A helical surface that mixes greasy side chains with arginines poses an awkward problem: a binder has to cover the hydrocarbon without stranding charges away from water. The target here was such a surface on a Mutator family transposase from Nocardia, possibly just one domain of it, and the binder was a nanobody. All the structures and binding changes came from computer modeling, and none was measured.

Target sequence: MQNNVAAQINAIIERLAANHPEASSATVAATVEQFRERFSNSAMRDFAPRLVERCAERELSGTPPRHLRRP

Starting nanobody: QVQLVESGGGLVQAGGSLRLSCAASGYSVDDYIVGWFRQAPGKEREGVAAMIVADGDALYADSVKGRFTISRDKGKNTVYLQMDSLKPEDTATYYCAAVGARPSLSSFVQWGQGTQVTVSS

Numbering runs sequentially along each chain, with no antibody scheme. Mutated residues are always the binder's, and the partners they touch are the target's. Each variant was built on the incumbent, the best design up to that point.

The first variant put phenylalanine in place of Leu59, phenylalanine in place of Leu105 and glutamate in place of Ser106. Leu59, in CDR2, lay against Phe47, Arg50, Leu51 and Arg54, while the other two, in CDR3, hydrogen-bonded to Arg38 through their backbones. Predicted affinity showed no real departure from the incumbent, the starting design, which stayed. Both phenylalanines kept the old contacts, and Glu106 lost its bond.

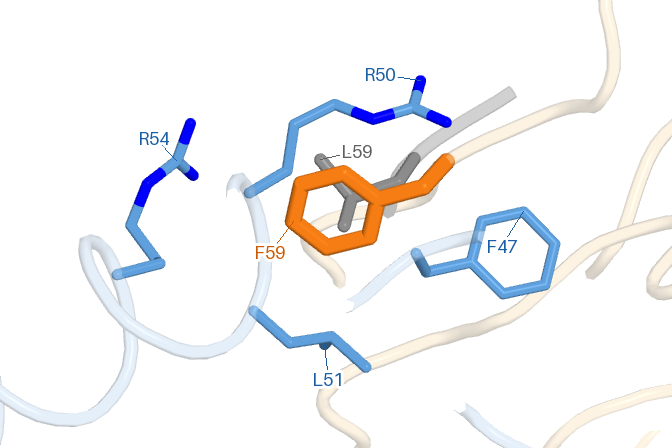
Phenylalanine in place of Leu59 near the target's Phe47, Arg50, Leu51 and Arg54, with the old side chain gray, the new one orange and target residues blue. Throughout, dashed lines are the polar contacts of just the one model drawn; the description keeps to bonds found in a majority of the models.

Next came leucine in place of Pro103, a CDR3 residue that touched Gln34, Phe35 and Glu59 and made a backbone hydrogen bond to Arg38. This variant likely ranked higher as a binder, and it became the incumbent. Leucine additionally reached Thr31, and its backbone bonded to Glu59 instead. Longer reach and the backbone NH that proline lacks may have helped, although the binder's Ser106 lost its bond to Arg38.

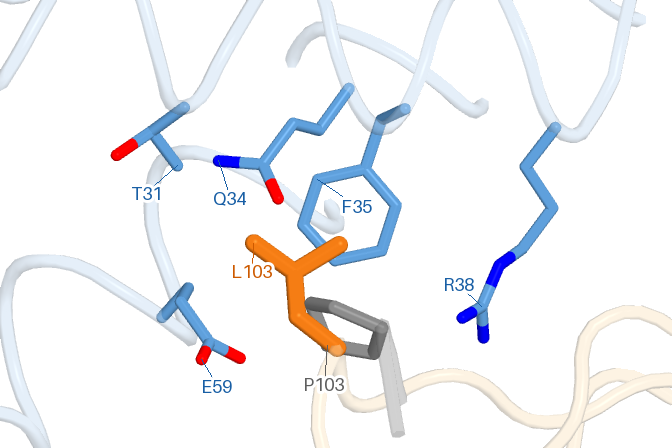
Leucine in place of Pro103, with the target's Thr31, Gln34, Phe35, Arg38 and Glu59.

Serine in place of Asp30 altered a CDR1 residue that only grazed Arg58. The predicted call was flat, and the incumbent stayed. Serine found no lasting partner, so the aspartate had probably contributed little.

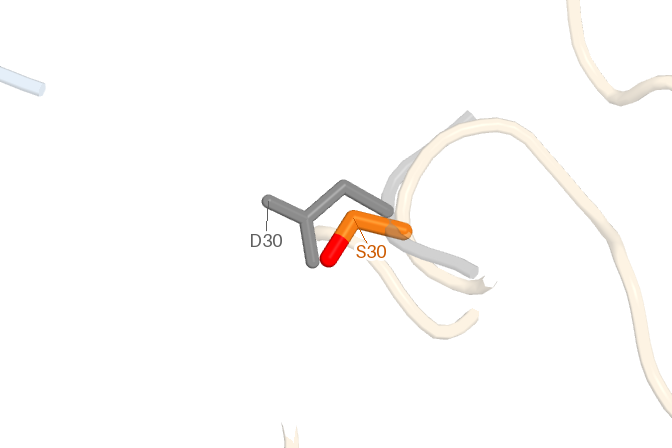
Serine in place of Asp30, with no target residue near enough to draw.

The following variant had lysine in place of Gly35, glutamate in place of Asp55 and glutamine in place of Arg102. Gly35 brushed Met44, Asp55 now formed a salt bridge with Arg54, and Arg102 lay against the like-charged Arg58 while its backbone bonded to Arg38. Predicted binding went down. Glu55 kept the bridge, Gln102 left Arg58, and Lys35 pressed on Met44 and Phe47 as the binder's Ile33 lost Met44. A charge in that greasy patch was a plausible, unisolated cause.

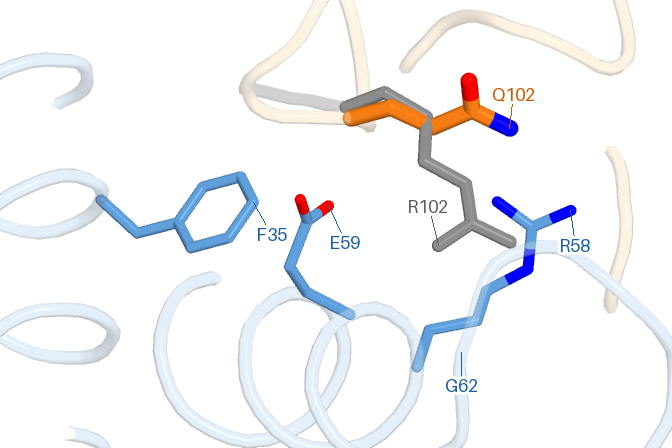
Glutamine in place of Arg102, with the target's Phe35, Arg58, Glu59 and Gly62.

Then came proline in place of Gly35, isoleucine in place of Ala97 and methionine in place of Ser107. The first two old residues skimmed Met44, and Ser107 rested on Arg38. When these were modeled, the complex was destabilized. Pro35 met Met44, Ile97 had no stable contact and Met107 stayed on Arg38. The binder's Ile33 again lost Met44, and its Gly47 lost a backbone bond to Asp46, suggesting that added bulk shifted the fit.

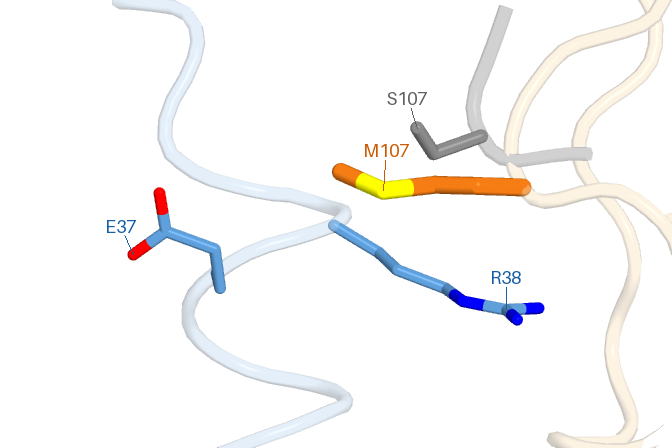
Methionine in place of Ser107, with the target's Glu37 and Arg38.

Leucine in place of Gly100 changed another CDR3 residue whose backbone bonded to Arg38. The binder was predicted to underperform the incumbent. The bond survived and leucine gained nothing, so the contacts did not explain the decline.

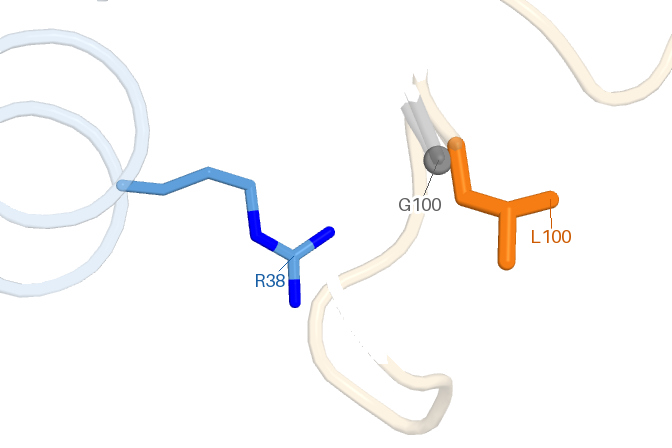
Leucine in place of Gly100, beside the target's Arg38.

Another variant combined aspartate in place of Leu59, glutamate in place of Ala101 and glutamine in place of Ser106. Leu59 covered Phe47, Arg50 and Leu51, Ala101 lightly touched Phe35, Arg38, Cys55 and Arg58, and Ser106 grazed Arg38. Predicted affinity declined from the incumbent. Glu101 bridged to Arg58 and the binder's Asp57 to Arg50, but Asp59 lost Leu51. Placing a carboxylate against hydrocarbon may have cost more than the salt bridges returned.

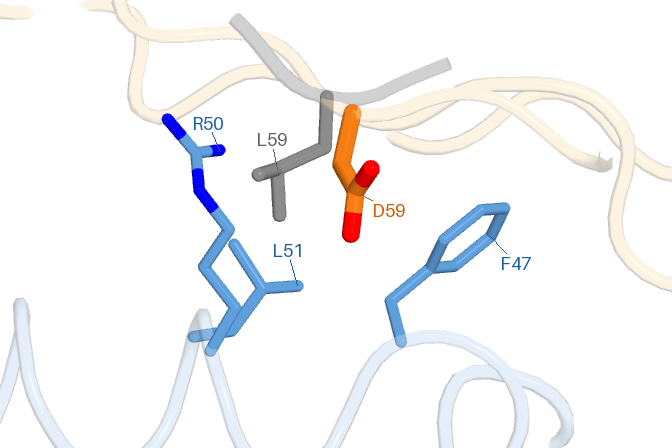
Aspartate in place of Leu59, with the target's Phe47, Arg50 and Leu51.

Glutamine in place of Ser107, the serine resting on Arg38, was tried alone. It likely ranked below the incumbent as a binder. Glutamine kept that contact, leaving no obvious explanation, though the position may favor something small.

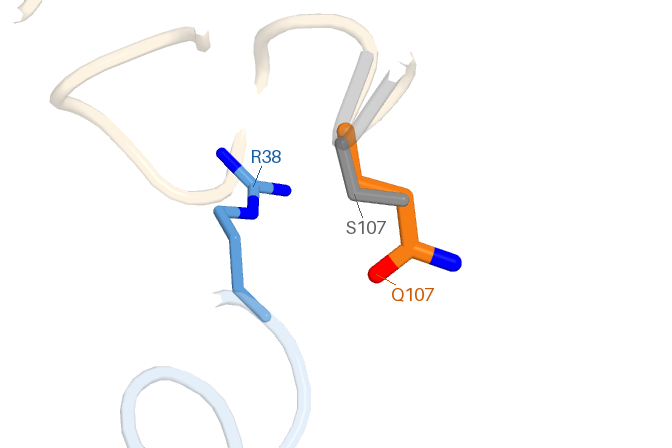
Glutamine in place of Ser107, beside the target's Arg38.

Proline in place of Ile33 came with valine in place of Arg102 and proline in place of Leu105. Ile33, in CDR1, sat against Phe39, Met44, Leu51 and Cys55, and the other two offered backbone bonds to Arg38, with Arg102 also touching Arg58. The predicted call was sharply down. No trustworthy pose emerged, so new contacts could not be read. Two prolines might have distorted the loops.

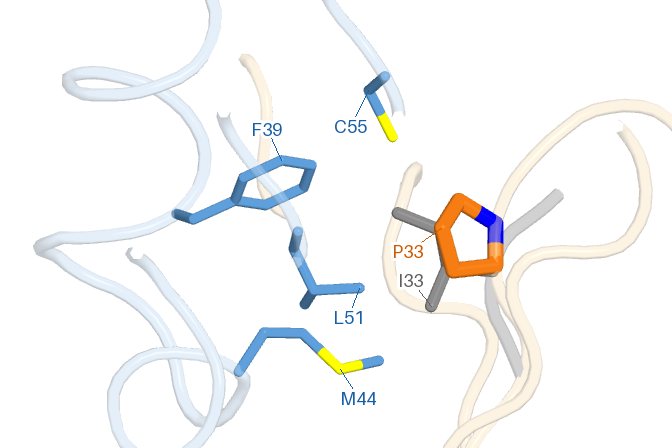
Proline in place of Ile33, laid onto the earlier design's pose, with the target's Phe39, Met44, Leu51 and Cys55.

The next set was valine in place of Ile33, glutamate in place of Ala54 and glutamate in place of Ser107. Ile33 occupied the hydrophobic patch, Ala54 in CDR2 brushed Arg58, and Ser107 leaned on Arg38. Modeled binding fell. Val33 no longer reached Cys55, Glu54 bridged to Arg58, and Glu107 touched Arg38 without forming a bridge. The longer residue at 107 was a suspect, given the glutamine result.

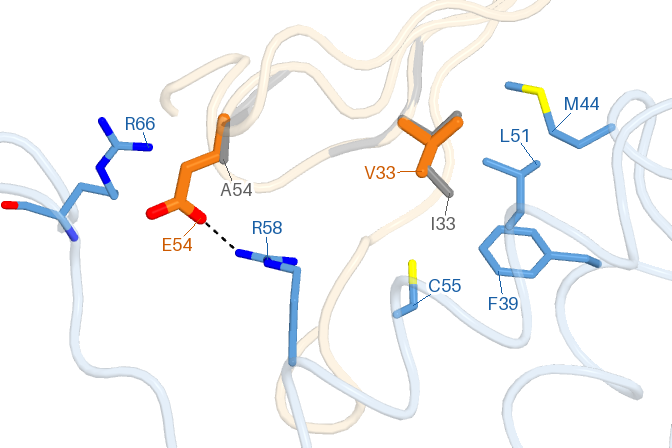
Valine in place of Ile33 and glutamate in place of Ala54, with the old binder laid onto the new pose, near the target's Phe39, Met44, Leu51, Cys55 and Arg58.

Tryptophan in place of Gly100 revisited that backbone partner of Arg38. In the model, the complex was strongly destabilized. The bond persisted, the ring gained no contacts, and the binder's Ile52 lost Cys55. Tryptophan fared worse than leucine, which suggested little room for bulk.

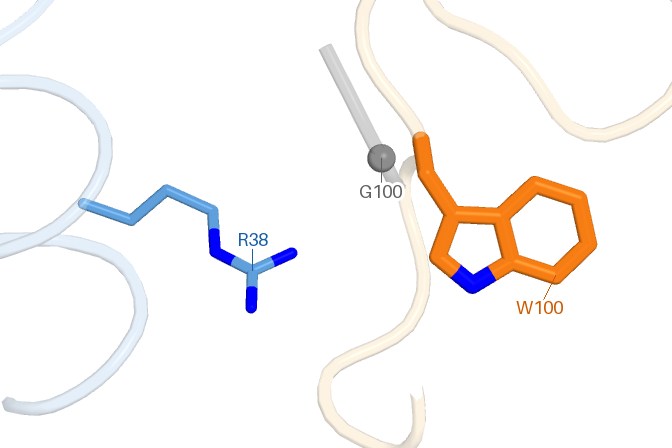
Tryptophan in place of Gly100, beside the target's Arg38.

Glycine in place of Leu59 removed the side chain covering Phe47, Arg50 and Leu51. The modeled binder appeared to fall short of the incumbent. Glycine only skimmed Phe47 and Arg50, and the binder's Gly47 lost its bond to Asp46. Together with the phenylalanine and aspartate variants, this pointed to a need for a sizable hydrophobic group.

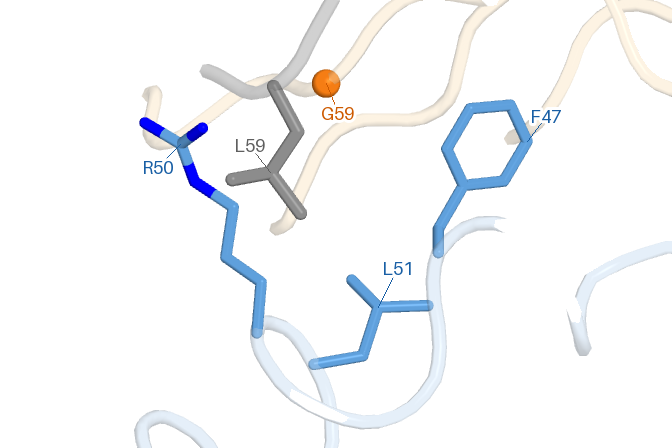
Glycine in place of Leu59, with the target's Phe47, Arg50 and Leu51.

Valine in place of Ile33 returned, with threonine in place of Ala54 and phenylalanine in place of Leu103. Ile33 lay in the hydrophobic patch, Ala54 grazed Arg58, and Leu103 spanned Thr31, Gln34, Phe35 and Glu59. Predicted affinity dropped. Thr54 settled on Arg58, and Phe103 kept leucine's partners and added a backbone bond to Arg38, but Val33 lost Met44 and Cys55. Thinner packing there may have contributed.

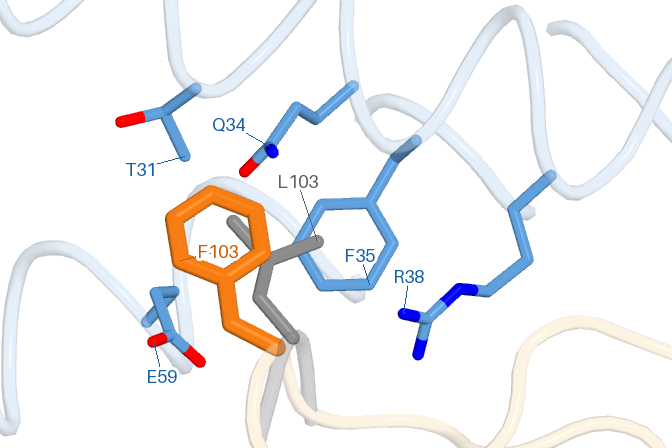
Phenylalanine in place of Leu103, with the target's Thr31, Gln34, Phe35, Arg38 and Glu59.

Isoleucine in place of Leu105 changed a residue that met Arg38 through its backbone. It likely ranked alongside the incumbent as a binder and was not kept. The bond remained, and the side chain apparently mattered little.

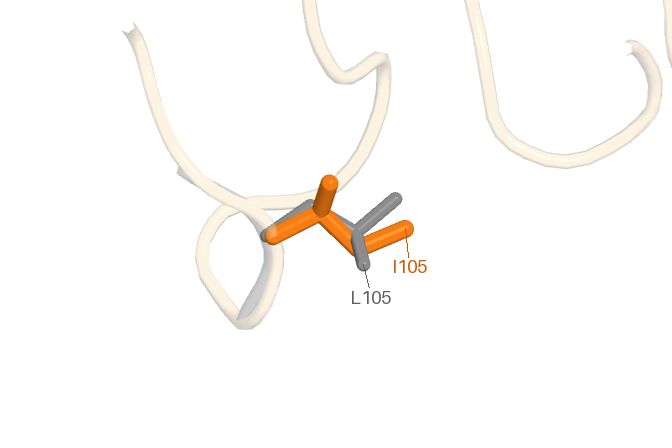
Isoleucine in place of Leu105, with no target residue near enough to draw.

Then came isoleucine in place of Val99, serine in place of Ala101 and proline in place of Leu103. Val99, in CDR3, touched Arg38 and Met44, Ala101 made only glancing contacts, and Leu103 reached Thr31 and bonded to Glu59. The predicted call was level, so the incumbent held. Pro103 gave up Thr31 and bonded to Arg38 again, Ser101 remained peripheral, and Ile99 added Phe39. A gain at 99 may have offset the reversion.

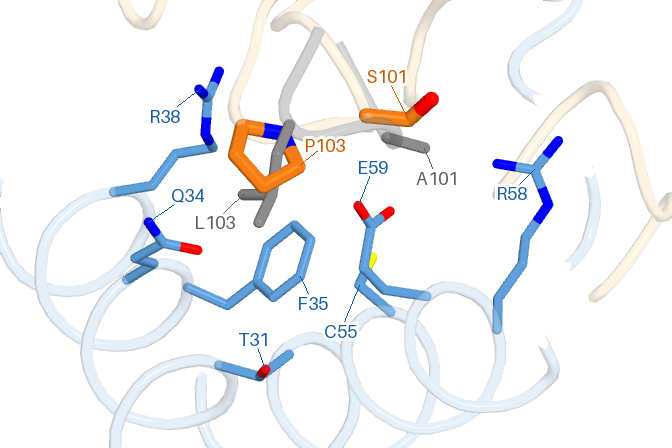
Proline in place of Leu103 and serine in place of Ala101, with the target's Thr31, Gln34, Phe35, Arg38, Cys55, Arg58 and Glu59.

Tyrosine in place of Asp57 was joined by tyrosine in place of Arg102 and glutamine in place of Ser106. Asp57, in CDR2, bridged to Arg54, Arg102 lay against Arg58, and Ser106 brushed Arg38. Predicted binding stayed put, as did the incumbent. Tyr57 stacked up against Arg54, and Tyr102 hydrogen-bonded to Arg58 and reached Pro64 and Pro65. These gains may have been canceled by losing the salt bridge and contacts around the target's Ala43, Met44 and Asp46.

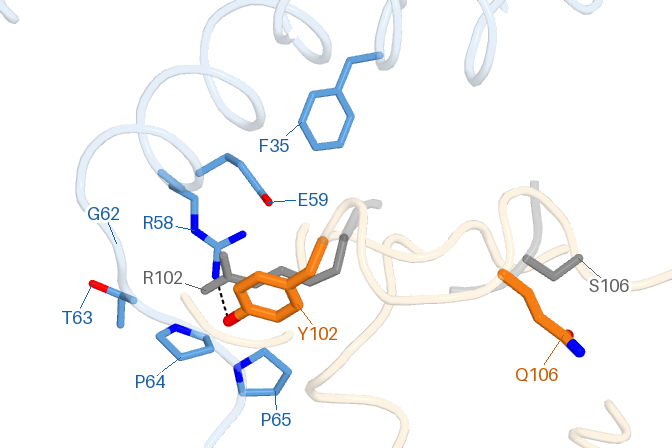
Tyrosine in place of Arg102 and glutamine in place of Ser106, with the target's Phe35, Arg58, Glu59, Pro64 and Pro65.

Another variant had arginine in place of Asp31, valine in place of Ile33 and proline in place of Gly100. Asp31, in CDR1, had no steady partner, Ile33 sat in the hydrophobic patch, and Gly100 bonded to Arg38. When modeled, the complex was stabilized, and this became the incumbent. Arg31 found no partner either, Val33 lost Cys55, and Pro100 kept the bond, so the contacts offered little explanation. Compact proline might have stiffened the loop in a useful shape, but it was never tested alone.

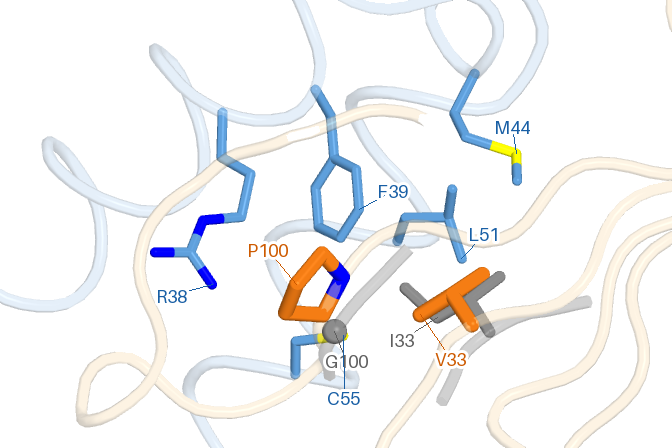
Valine in place of Ile33 and proline in place of Gly100, with the target's Arg38, Phe39, Met44, Leu51 and Cys55.

Three CDR3 mutations followed: isoleucine in place of Val99, glycine in place of Ser107 and leucine in place of Val109. Val99 now touched Arg38, Phe39 and Met44, Ser107 touched Arg38, and Val109 touched Ser42. The binder was predicted to outbind the incumbent and replaced it. Ile99 kept the same partners, Gly107 came away from Arg38, and Leu109 extended to Ala43 and Met44. Fuller hydrophobic cover and less crowding at Arg38 were both plausible reasons.

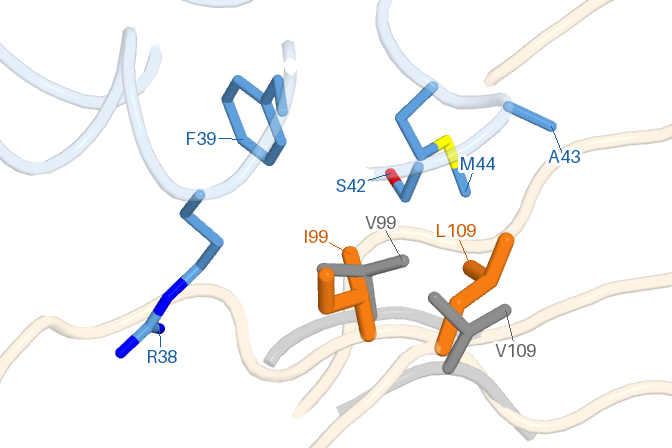
Isoleucine in place of Val99 and leucine in place of Val109, with the target's Arg38, Phe39, Ser42, Ala43 and Met44.

Tyrosine in place of Asp57 was tried again, with serine in place of Arg102 and arginine in place of Leu103. Asp57 bridged to Arg54, Arg102 now bridged to Glu59 besides contacting Arg58, and Leu103 spanned its usual partners. Predicted affinity was essentially unchanged, and the incumbent stayed. Tyr57 lay on Arg54, Ser102 kept only the backbone bond to Arg38, and Arg103 added hydrogen bonds to Thr31 and Gln34, perhaps compensating for the lost bridges.

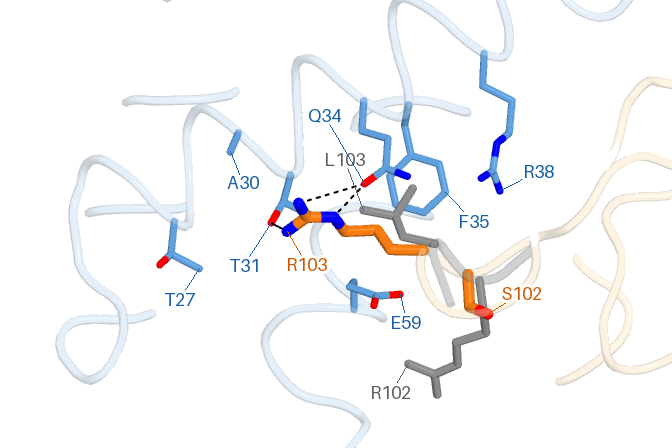
Arginine in place of Leu103 and serine in place of Arg102, with the target's Thr31, Gln34, Phe35, Arg38 and Glu59.

The best design therefore carried Arg31, Val33, Ile99, Pro100, Leu103, Gly107 and Leu109. It was predicted to bind far better than the start, with a confidently modeled interface.

Final nanobody: QVQLVESGGGLVQAGGSLRLSCAASGYSVDRYVVGWFRQAPGKEREGVAAMIVADGDALYADSVKGRFTISRDKGKNTVYLQMDSLKPEDTATYYCAAIPARLSLSGFLQWGQGTQVTVSS

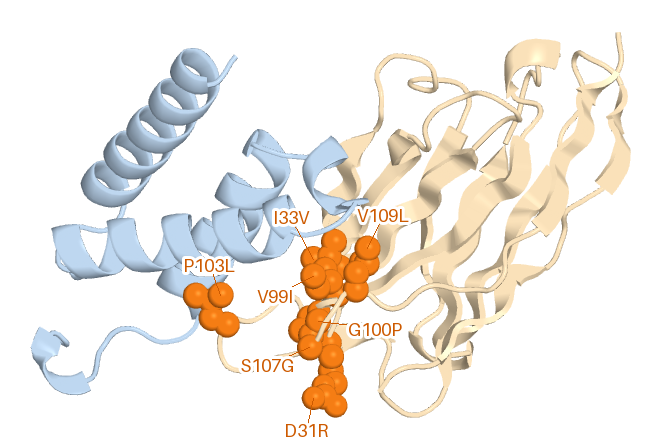
The whole final complex, with the target pale blue, the binder pale orange and side chains that differ from the start as orange spheres.

For this target, the predictions favored hydrophobic cover over its Phe39, Ala43, Met44, Phe47 and Leu51. The binder supplied that with aliphatic residues at 33, 99 and 109, a large nonpolar group at 59, and framework Phe37 and Trp111. They also favored leucine over proline at binder position 103, reaching the target's Thr31 and Phe35.

The target's Arg38 was held by the binder's backbone at 100, 102 and 105, and the predictions favored compact residues at 100 and 107. The binder's Asp55 and Asp57 paired with the target's Arg58 and Arg54, but variants that added acids for extra salt bridges brought no predicted gain. The clearest things to avoid were bulk at 100, a longer side chain at 107 and stripping the side chain from 59. Evidence from combined mutations also argued, less firmly, against enlarging the binder's Gly35 or putting prolines at 33 and 105.